# An antibody Fv on the helical face of Cas2

The surface covered by the binder was a mostly helical face of the CRISPR-associated endoribonuclease Cas2, from a Thermoplasmatota archaeon. It offered a small hydrophobic patch bordered by acidic and basic side chains. All structures were computed, and the effect of each edit was inferred from those predictions rather than measured.

Target sequence: MYVVVVYDADSHEREIIRAILMRRLHWIQNSVFAGEVTQVAAKDLRDSLTKFVQESKVTFWMFDRKPDTFQIGTQDDEESIFM

Starting Fv: VH: QVQLPESGPRLVKPSETLSLTCSVSGESISGVLIMWTWIRQHPGKGLEWIGNIYYSGRTNYSPSLKTRLTISIDTSKNQFYLRLNSATAADTAVYYCARYSDPDPDDLSLNLAINVWGQGTTVTVSS VL: DIVMTQSPLSLPVTPGEPASISCRSSQSLLRSSGKNYLDWYLQKPGQSPQLLIYLGSNRFSGVPDRFSGSGSGTYFTLKISRVEAEDVGVYYCMQDVTTRFTFGQGTKVEIK

In silico complex, binder last:
Amino acid sequence: MYVVVVYDADSHEREIIRAILMRRLHWIQNSVFAGEVTQVAAKDLRDSLTKFVQESKVTFWMFDRKPDTFQIGTQDDEESIFM
Amino acid sequence: QVQLPESGPRLVKPSETLSLTCSVSGESISGVLIMWTWIRQHPGKGLEWIGNIYYSGRTNYSPSLKTRLTISIDTSKNQFYLRLNSATAADTAVYYCARYSDPDPDDLSLNLAINVWGQGTTVTVSS
Amino acid sequence: DIVMTQSPLSLPVTPGEPASISCRSSQSLLRSSGKNYLDWYLQKPGQSPQLLIYLGSNRFSGVPDRFSGSGSGTYFTLKISRVEAEDVGVYYCMQDVTTRFTFGQGTKVEIK
Repeated sequence: MYVVVVYDADSHEREIIRAILMRRLHWIQNSVFAGEVTQVAAKDLRDSLTKFVQESKVTFWMFDRKPDTFQIGTQDDEESIFM
Repeated sequence: QVQLPESGPRLVKPSETLSLTCSVSGESISGVLIMWTWIRQHPGKGLEWIGNIYYSGRTNYSPSLKTRLTISIDTSKNQFYLRLNSATAADTAVYYCARYSDPDPDDLSLNLAINVWGQGTTVTVSS
Repeated sequence: DIVMTQSPLSLPVTPGEPASISCRSSQSLLRSSGKNYLDWYLQKPGQSPQLLIYLGSNRFSGVPDRFSGSGSGTYFTLKISRVEAEDVGVYYCMQDVTTRFTFGQGTKVEIK
């Protein structure tokens, strides 16, 4: 499955969320991580976040396959990577 | 190797504040996926979790103690602290500091356990 | 809070024989990831506790393979296949399914 995680982080939780998500997902942009994971790995990420996250909002968008994606603007512009 | 010596007064008078220090040696207290933990053991009894703190200062407290309890951290001194206000004889115990973190960091799965314990310090609350 | 209940509370053992300790929780410790958030600790006489087993069945580094953990949900067992004299002490289960940890009462293991 493909997962996109978007979060609105409390200042005390930002580095914690990033450290957990980096274990299995790729950094896309500020507060956005994504990647291909198994269903078990996605559930493990959620369990890990539950241990540390109390004030932030963390949203998982879960897809059967990688969605069509493109990115506009930035110094790391690699639109072809997402399309 | 990580060591967690506890220090502080061994005798506390009733109604006063019980204050302890845990000095972390062998690693930085600023580890992101670590909860620094206080646990106590009353005379002849089992273990009781008191609370924990992240490097950021966020805490989780035992519900039975939270109204009297403050845990704090000073990353510049590599120390974290326990303050328990309005001490009573019921607070007499051995107090442990501990590290709650990943016991197998080579695994991609984040697993957590209390994998390092201090030697413990006895605090007596008595007139 | 989740109540952890150990049985037996006292366990006299003969060296070389197996031993078994149970731990029951008032709520399930199993999460959707398939992990059981149950750990086992040993406190030897005069010492601080030490981690034996985490997540129900994983041995911590340096723990002998005569120790094994099993169970799921609300009922867990720690087994010692052949008790040695150094295994005496108080064994605790602990749940960490949430950020509010609770311990069992302890099981005192001692040589007959």

Heavy- and light-chain residues carry the prefixes H: and L: and are numbered sequentially along each chain, not by an antibody scheme. Residues without a prefix, such as histidine H12, belong to the target. Each mutant was built from and compared with the reference, the best design up to that point.

## 1. H:Y100D and L:T98Y

In CDR-H3, H:Y100 hydrogen-bonded to K51, which L:T98 in CDR-L3 only grazed. The mutant carrying H:Y100D and L:T98Y was predicted to bind far more loosely than the reference and was dropped.

It could not be placed reliably on the target. Aspartate might seem a natural partner for lysine, but it has much less reach than tyrosine, and L:D96 already paired with K51. Added bulk at L:98 was an equally possible cause.

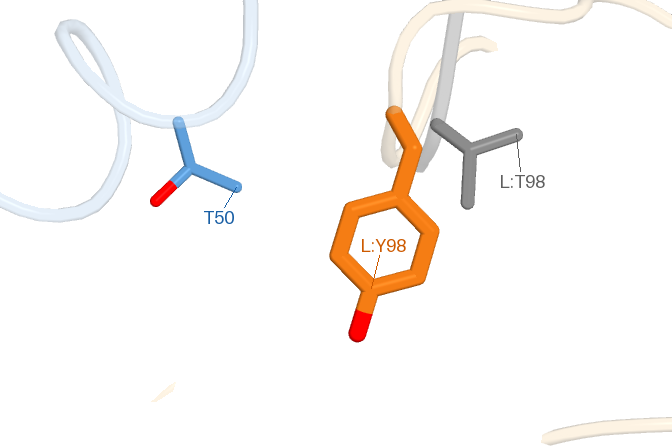
The L:T98Y edit near T50, with the old side chain gray, the new one orange and target residues blue, as in all close-ups. Each close-up shows one of several predicted models, with close polar atoms joined by dashes; the description keeps to bonds found in a majority of the models.

## 2. H:Y55R and H:N60Y

Both edits lay in CDR-H2, where H:Y55 hydrogen-bonded to E15 and H:N60 to Q54. H:Y55R with H:N60Y gave a better predicted binder, which became the reference.

H:R55 formed a salt bridge with E15, while H:Y60 lay against F52 and Q54 and hydrogen-bonded to the F52 backbone. Nearby, H:L33 and H:Y54 lost their packing on F52 but reached R23 and E15, respectively. Charge pairing and a broader aromatic surface could each have helped.

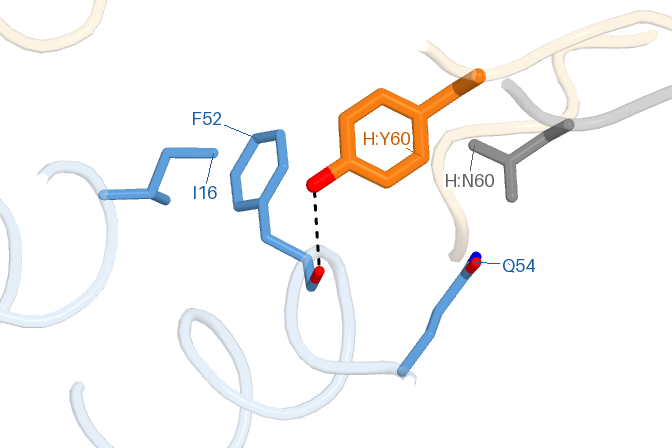
The H:N60Y edit with I16, F52 and Q54.

## 3. L:V97L and L:T99L

In CDR-L3, L:V97 brushed K51 and L:T99 rested against K51 and F52. Predicted binding for L:V97L with L:T99L was a tie with the reference, and neither edit was kept.

The leucines made the same contacts as their predecessors, while H:L33 lost R23 and H:Y60 lost its packing on F52. The larger side chains apparently fitted but brought no net gain.

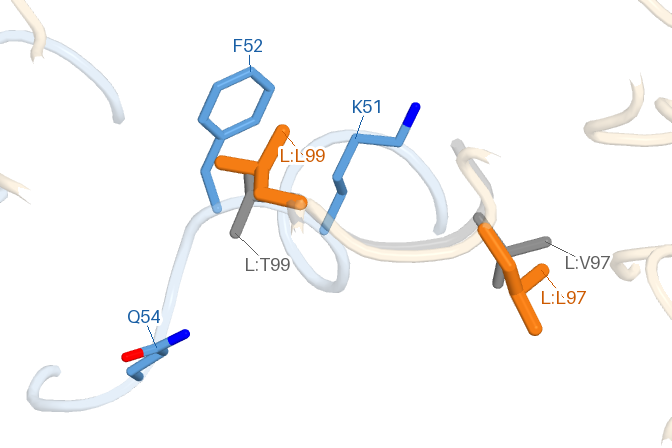
The L:T99L and L:V97L edits with K51, F52 and Q54.

## 4. H:Y100V

H:Y100V alone replaced the tyrosine that hydrogen-bonded to K51. The resulting complex was predicted to be less tightly bound, so the tyrosine stayed.

Valine made no lasting contact with the target, and H:S109 lost a backbone hydrogen bond to R23. The position probably needed tyrosine's reach and polar tip, a reading also consistent with the earlier aspartate mutant.

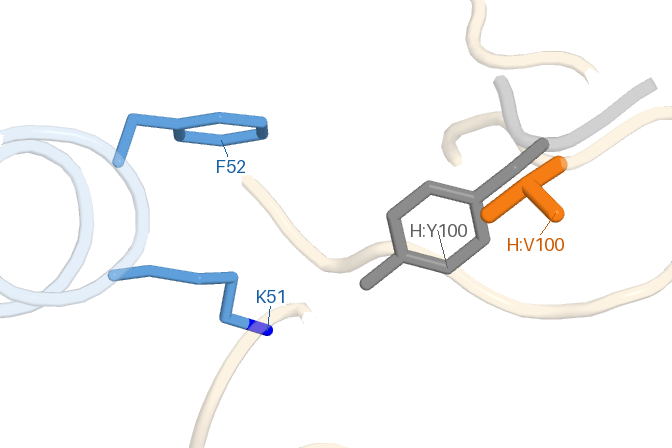
The H:Y100V edit with K51 and F52.

## 5. L:S32F and L:S33R

These CDR-L1 serines hydrogen-bonded to D47 through both backbone and side chain. Both lay against K43, and L:S33 also against D44. With L:S32F and L:S33R, modelled binding was far looser than in the reference, and the mutant was discarded.

No trustworthy bound arrangement emerged. Arginine complemented the nearby aspartates in charge, but two large side chains probably could not fit where the serines had held the loop close to the helix.

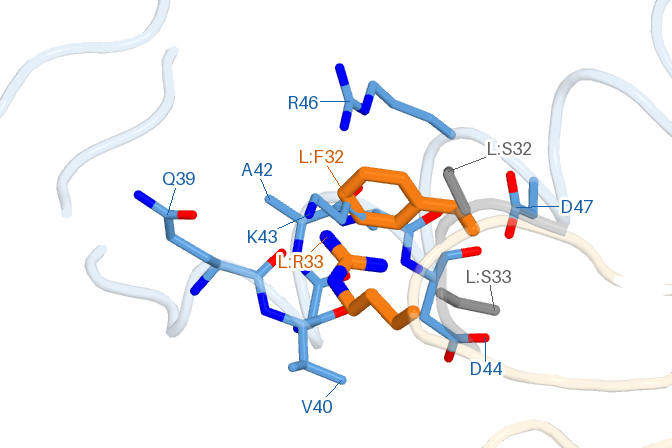
The L:S33R and L:S32F edits, with the mutant superposed on the reference pose, beside target residues including K43, D44 and D47.

## 6. H:Y60N and L:T99K

H:Y60 contacted F52 and Q54, and L:T99 contacted K51 and F52. The reversion H:Y60N, combined with L:T99K, gave a binder expected to be on par with the reference, which was retained.

Asparagine scarcely reached Q54, and lysine kept only the F52 contact. H:V32 and H:L33 gained packing on I16, perhaps in compensation. The tie hinted that H:Y60 was dispensable, although the second edit could have masked a loss.

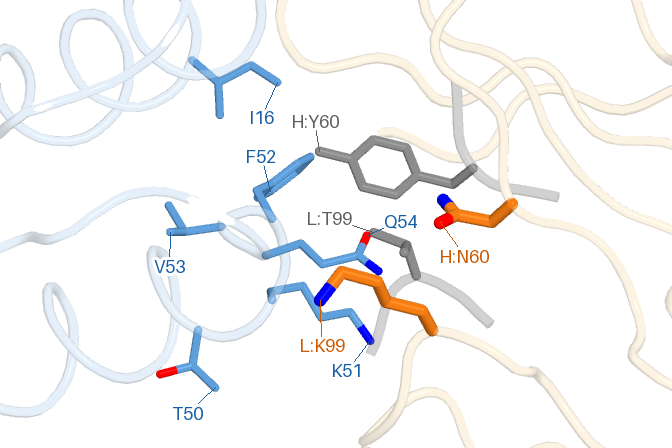
The L:T99K and H:Y60N edits with target residues including K51, F52 and Q54.

## 7. H:L33E and L:S33Y

H:L33 in CDR-H1 packed against A19, I20 and R23, while L:S33 sat against K43 and D44 and bonded to D47. Comparing H:L33E plus L:S33Y with the reference, the predicted advantage went to the reference by a wide margin, and both edits were dropped.

The mutant had no dependable pose. Glutamate would have brought charge onto a largely nonpolar patch, and tyrosine a large ring into a close polar contact. Either might have sufficed.

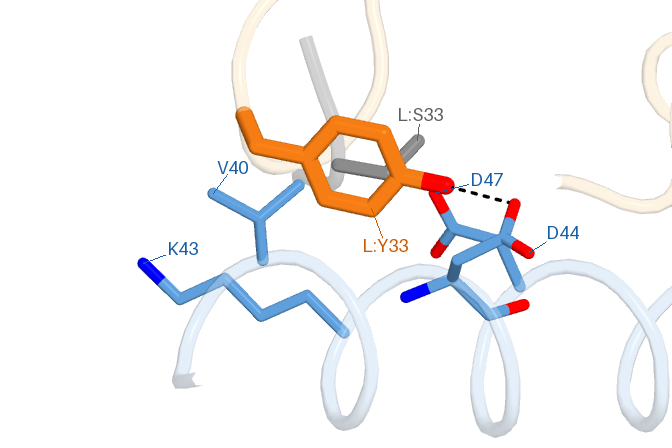
The L:S33Y edit with V40, K43, D44 and D47.

## 8. H:Y54P and H:S109N

H:Y54 in CDR-H2 covered E15 and I16, and the backbone of H:S109 in CDR-H3 hydrogen-bonded to R23. The complex with H:Y54P and H:S109N was computed to bind less tightly than the reference and was set aside.

Asparagine kept the R23 bond and added one to R24, but proline made only glancing contact with F52. H:R58 also lost its contacts with H12 and E13. Removing the ring, and perhaps distorting CDR-H2, seemed the likelier cause, though neither edit was tested alone.

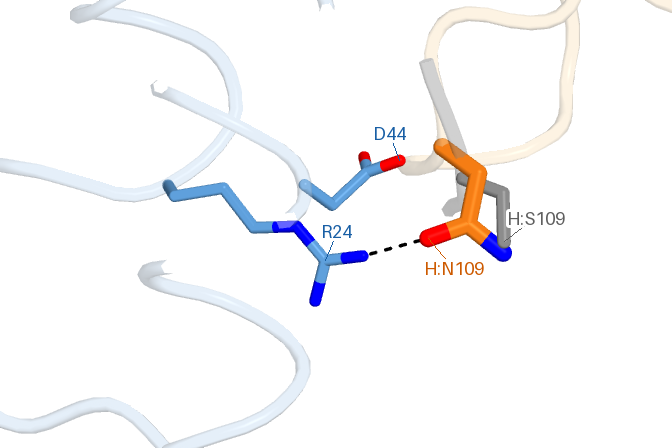
The H:S109N edit with R24 and D44.

## 9. H:Y60N and L:S33N

H:Y60N again removed the ring beside F52 and Q54, now with L:S33N replacing a serine bonded to D47. This mutant was predicted to be a far looser binder and was not carried forward.

H:N60 had no stable contact. L:N33 still lay against K43 and D44, but it hydrogen-bonded to D44 in place of D47. Because H:Y60N had been tolerated in mutant 6, suspicion fell mainly on L:S33N.

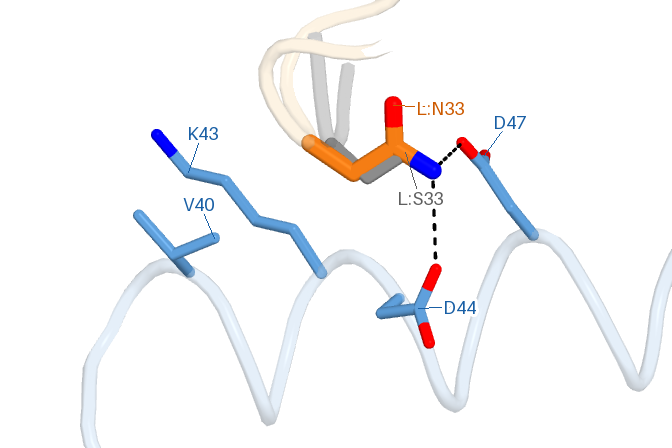
The L:S33N edit with V40, K43, D44 and D47.

## 10. H:P103V and L:T99L

H:P103 in CDR-H3 had no persistent target contact, whereas L:T99 touched K51 and F52. H:P103V with L:T99L yielded a better binder in the prediction, and this became the reference.

Valine likewise stayed off the target, and leucine kept the threonine's partners. H:V32 and H:L33 gained contact with I16, while H:M35 lost F52. These contacts did not clearly explain the gain. Leucine suited the nonpolar surface but had been part of a tie in mutant 3, so a change in the CDR-H3 backbone may have contributed.

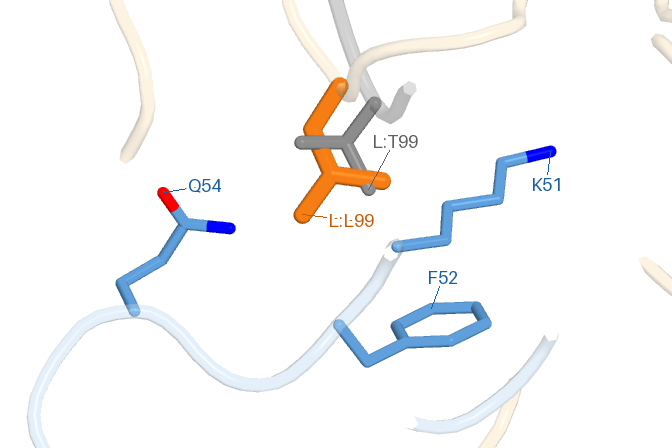
The L:T99L edit with K51, F52 and Q54.

## 11. H:Y54F

H:Y54 now packed against H12, I16 and F52, and H:Y54F removed only its hydroxyl. In predicted binding the advantage went to the mutant, which became the reference.

Phenylalanine kept the same partners. The hydroxyl had been making no hydrogen bond to the target in the preceding reference, so its removal plausibly spared the cost of burying a polar group. Together with the proline mutant, this suggested that the ring was what mattered.

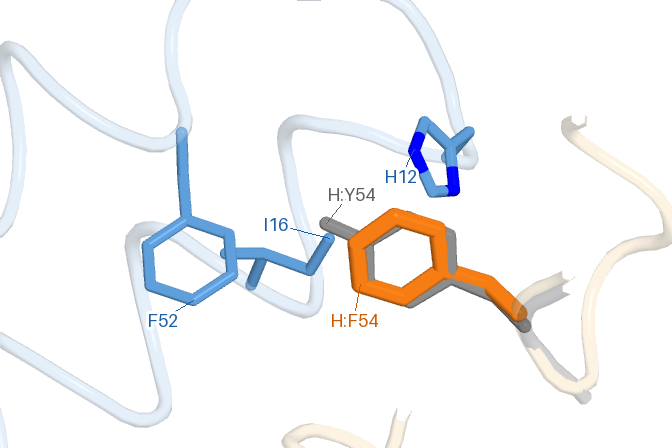
The H:Y54F edit with H12, I16 and F52.

## 12. L:S33K and L:L99F

L:S33 nestled against K43, D44 and D47, hydrogen-bonding to the last, and L:L99 packed on K51 and F52. The complex with L:S33K and L:L99F was predicted to bind far less tightly, and the reference stood.

Phenylalanine preserved the leucine's contacts, but lysine only skimmed K43 and paired with neither aspartate. L:R31 also lost its packing on D47. A long side chain had probably pushed CDR-L1 off the helix, although a cost from L:L99F could not be excluded.

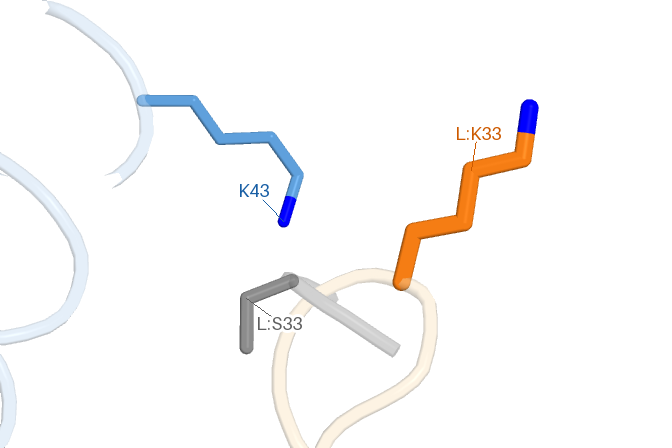
The L:S33K edit near K43, with the reference binder superposed on the mutant's pose.

## 13. H:S56H

H:S56 in CDR-H2 lay against H12 and hydrogen-bonded to it. With H:S56H, binding was modelled as looser than in the reference, and the edit was dropped.

The histidine bonded to E15 instead, and both H:F54 and H:R58 lost their packing on H12. New salt bridges from H:R58 to E13 and E55 evidently did not compensate. The larger side chain seemed to disrupt the fit around H12.

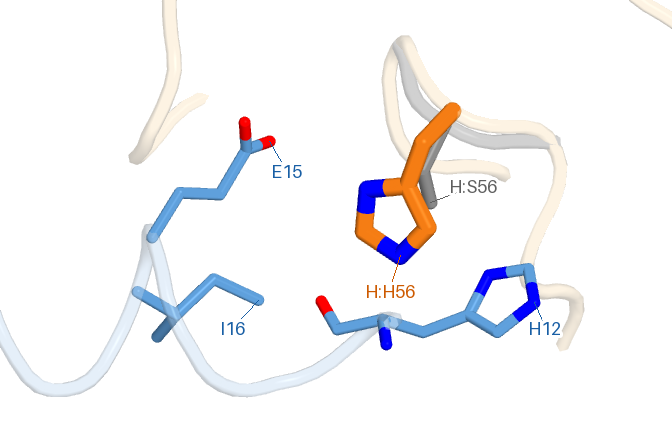
The H:S56H edit with H12, E15 and I16.

## 14. H:S56N

H:S56N made a more modest change to the same H12-binding serine. It gave a poorer predicted binder than the reference, so serine remained.

Asparagine hydrogen-bonded to the H12 backbone, but H:F54 again lost H12, and H:R58 lost its salt bridge to D10. Both replacements could form hydrogen bonds, which suggested that serine's small size was its advantage.

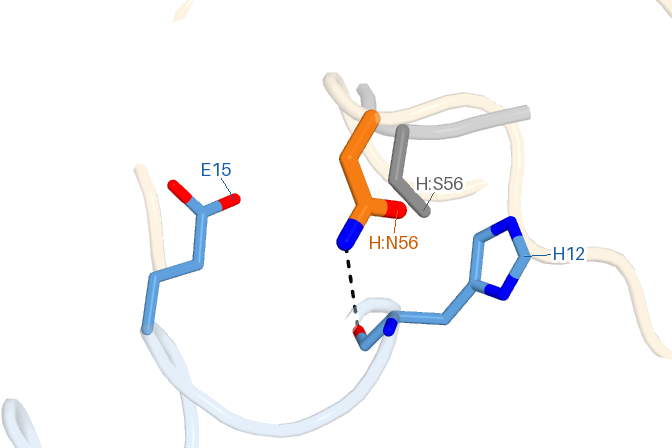
The H:S56N edit with H12 and E15.

## 15. L:R31E and L:S33N

In CDR-L1, L:R31 rested against D47 and L:S33 hydrogen-bonded to it. Against L:R31E with L:S33N, the reference held a large predicted advantage and was kept.

Glutamate placed a negative charge close to D47. Asparagine bonded to D44 and kept the backbone bond to D47, but not the side-chain one. Across the interface, H:F54 and H:S56 lost H12. Repulsion was a plausible cause, though L:S33N had also accompanied a large loss without it.

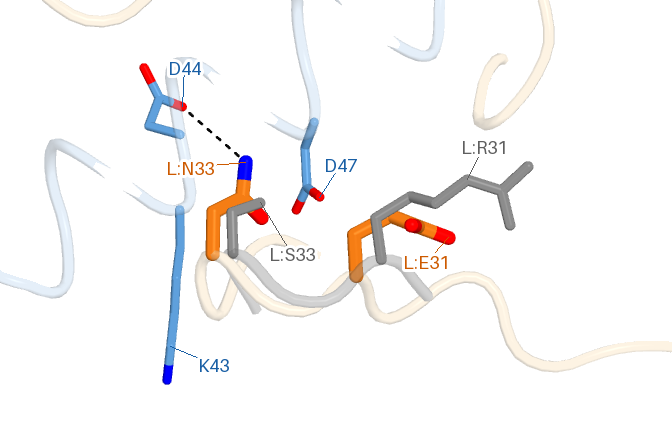
The L:S33N and L:R31E edits with K43, D44 and D47.

## What the predictions favored

The best design was mutant 11, carrying H:Y54F, H:Y55R, H:N60Y, H:P103V and L:T99L. It had a confidently modelled interface and was predicted to bind far better than the starting Fv.

Final Fv: VH: QVQLPESGPRLVKPSETLSLTCSVSGESISGVLIMWTWIRQHPGKGLEWIGNIFRSGRTYYSPSLKTRLTISIDTSKNQFYLRLNSATAADTAVYYCARYSDVDPDDLSLNLAINVWGQGTTVTVSS VL: DIVMTQSPLSLPVTPGEPASISCRSSQSLLRSSGKNYLDWYLQKPGQSPQLLIYLGSNRFSGVPDRFSGSGSGTYFTLKISRVEAEDVGVYYCMQDVTLRFTFGQGTKVEIK

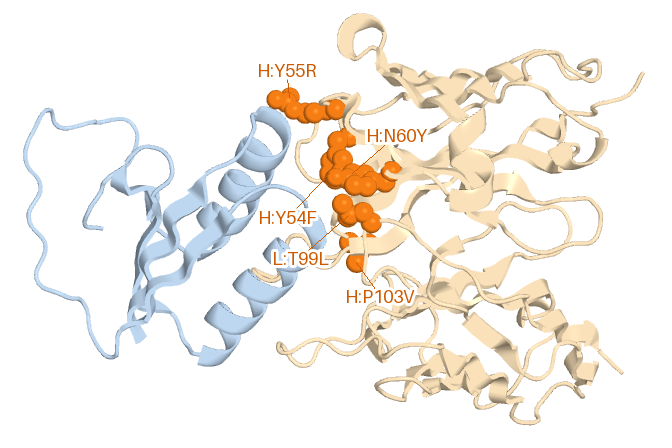
The final complex, with the target pale blue, the binder pale orange and side chains that differ from the start as orange spheres.

On the patch formed by I16, A19, I20 and F52, the predictions favored nonpolar cover, supplied by H:V32, H:L33, H:F54, H:L110, H:L112 and L:L99. At H:54, phenylalanine was preferred to tyrosine. L:99 and H:60 appeared more permissive, and the contribution of H:V103 remained unexplained.

Around that patch, the favored design matched charges: H:R55 with E15, H:R58 with D10, H:D102 with R23, L:K35 with D44 and L:D96 with K51. Most of these pairs were never varied. K51 also appeared to need the long, hydroxyl-tipped side chain of H:Y100.

At the closest polar contacts, the predictions favored small serines: H:S56 against H12, and L:S32 and L:S33 against D47. Every mutant that replaced L:S33 fared far worse, although each carried a second edit. The changes to avoid were enlarging these serines, shortening H:Y100, removing the ring at H:54 and, less certainly, placing acidic residues beside D47 or on the hydrophobic patch.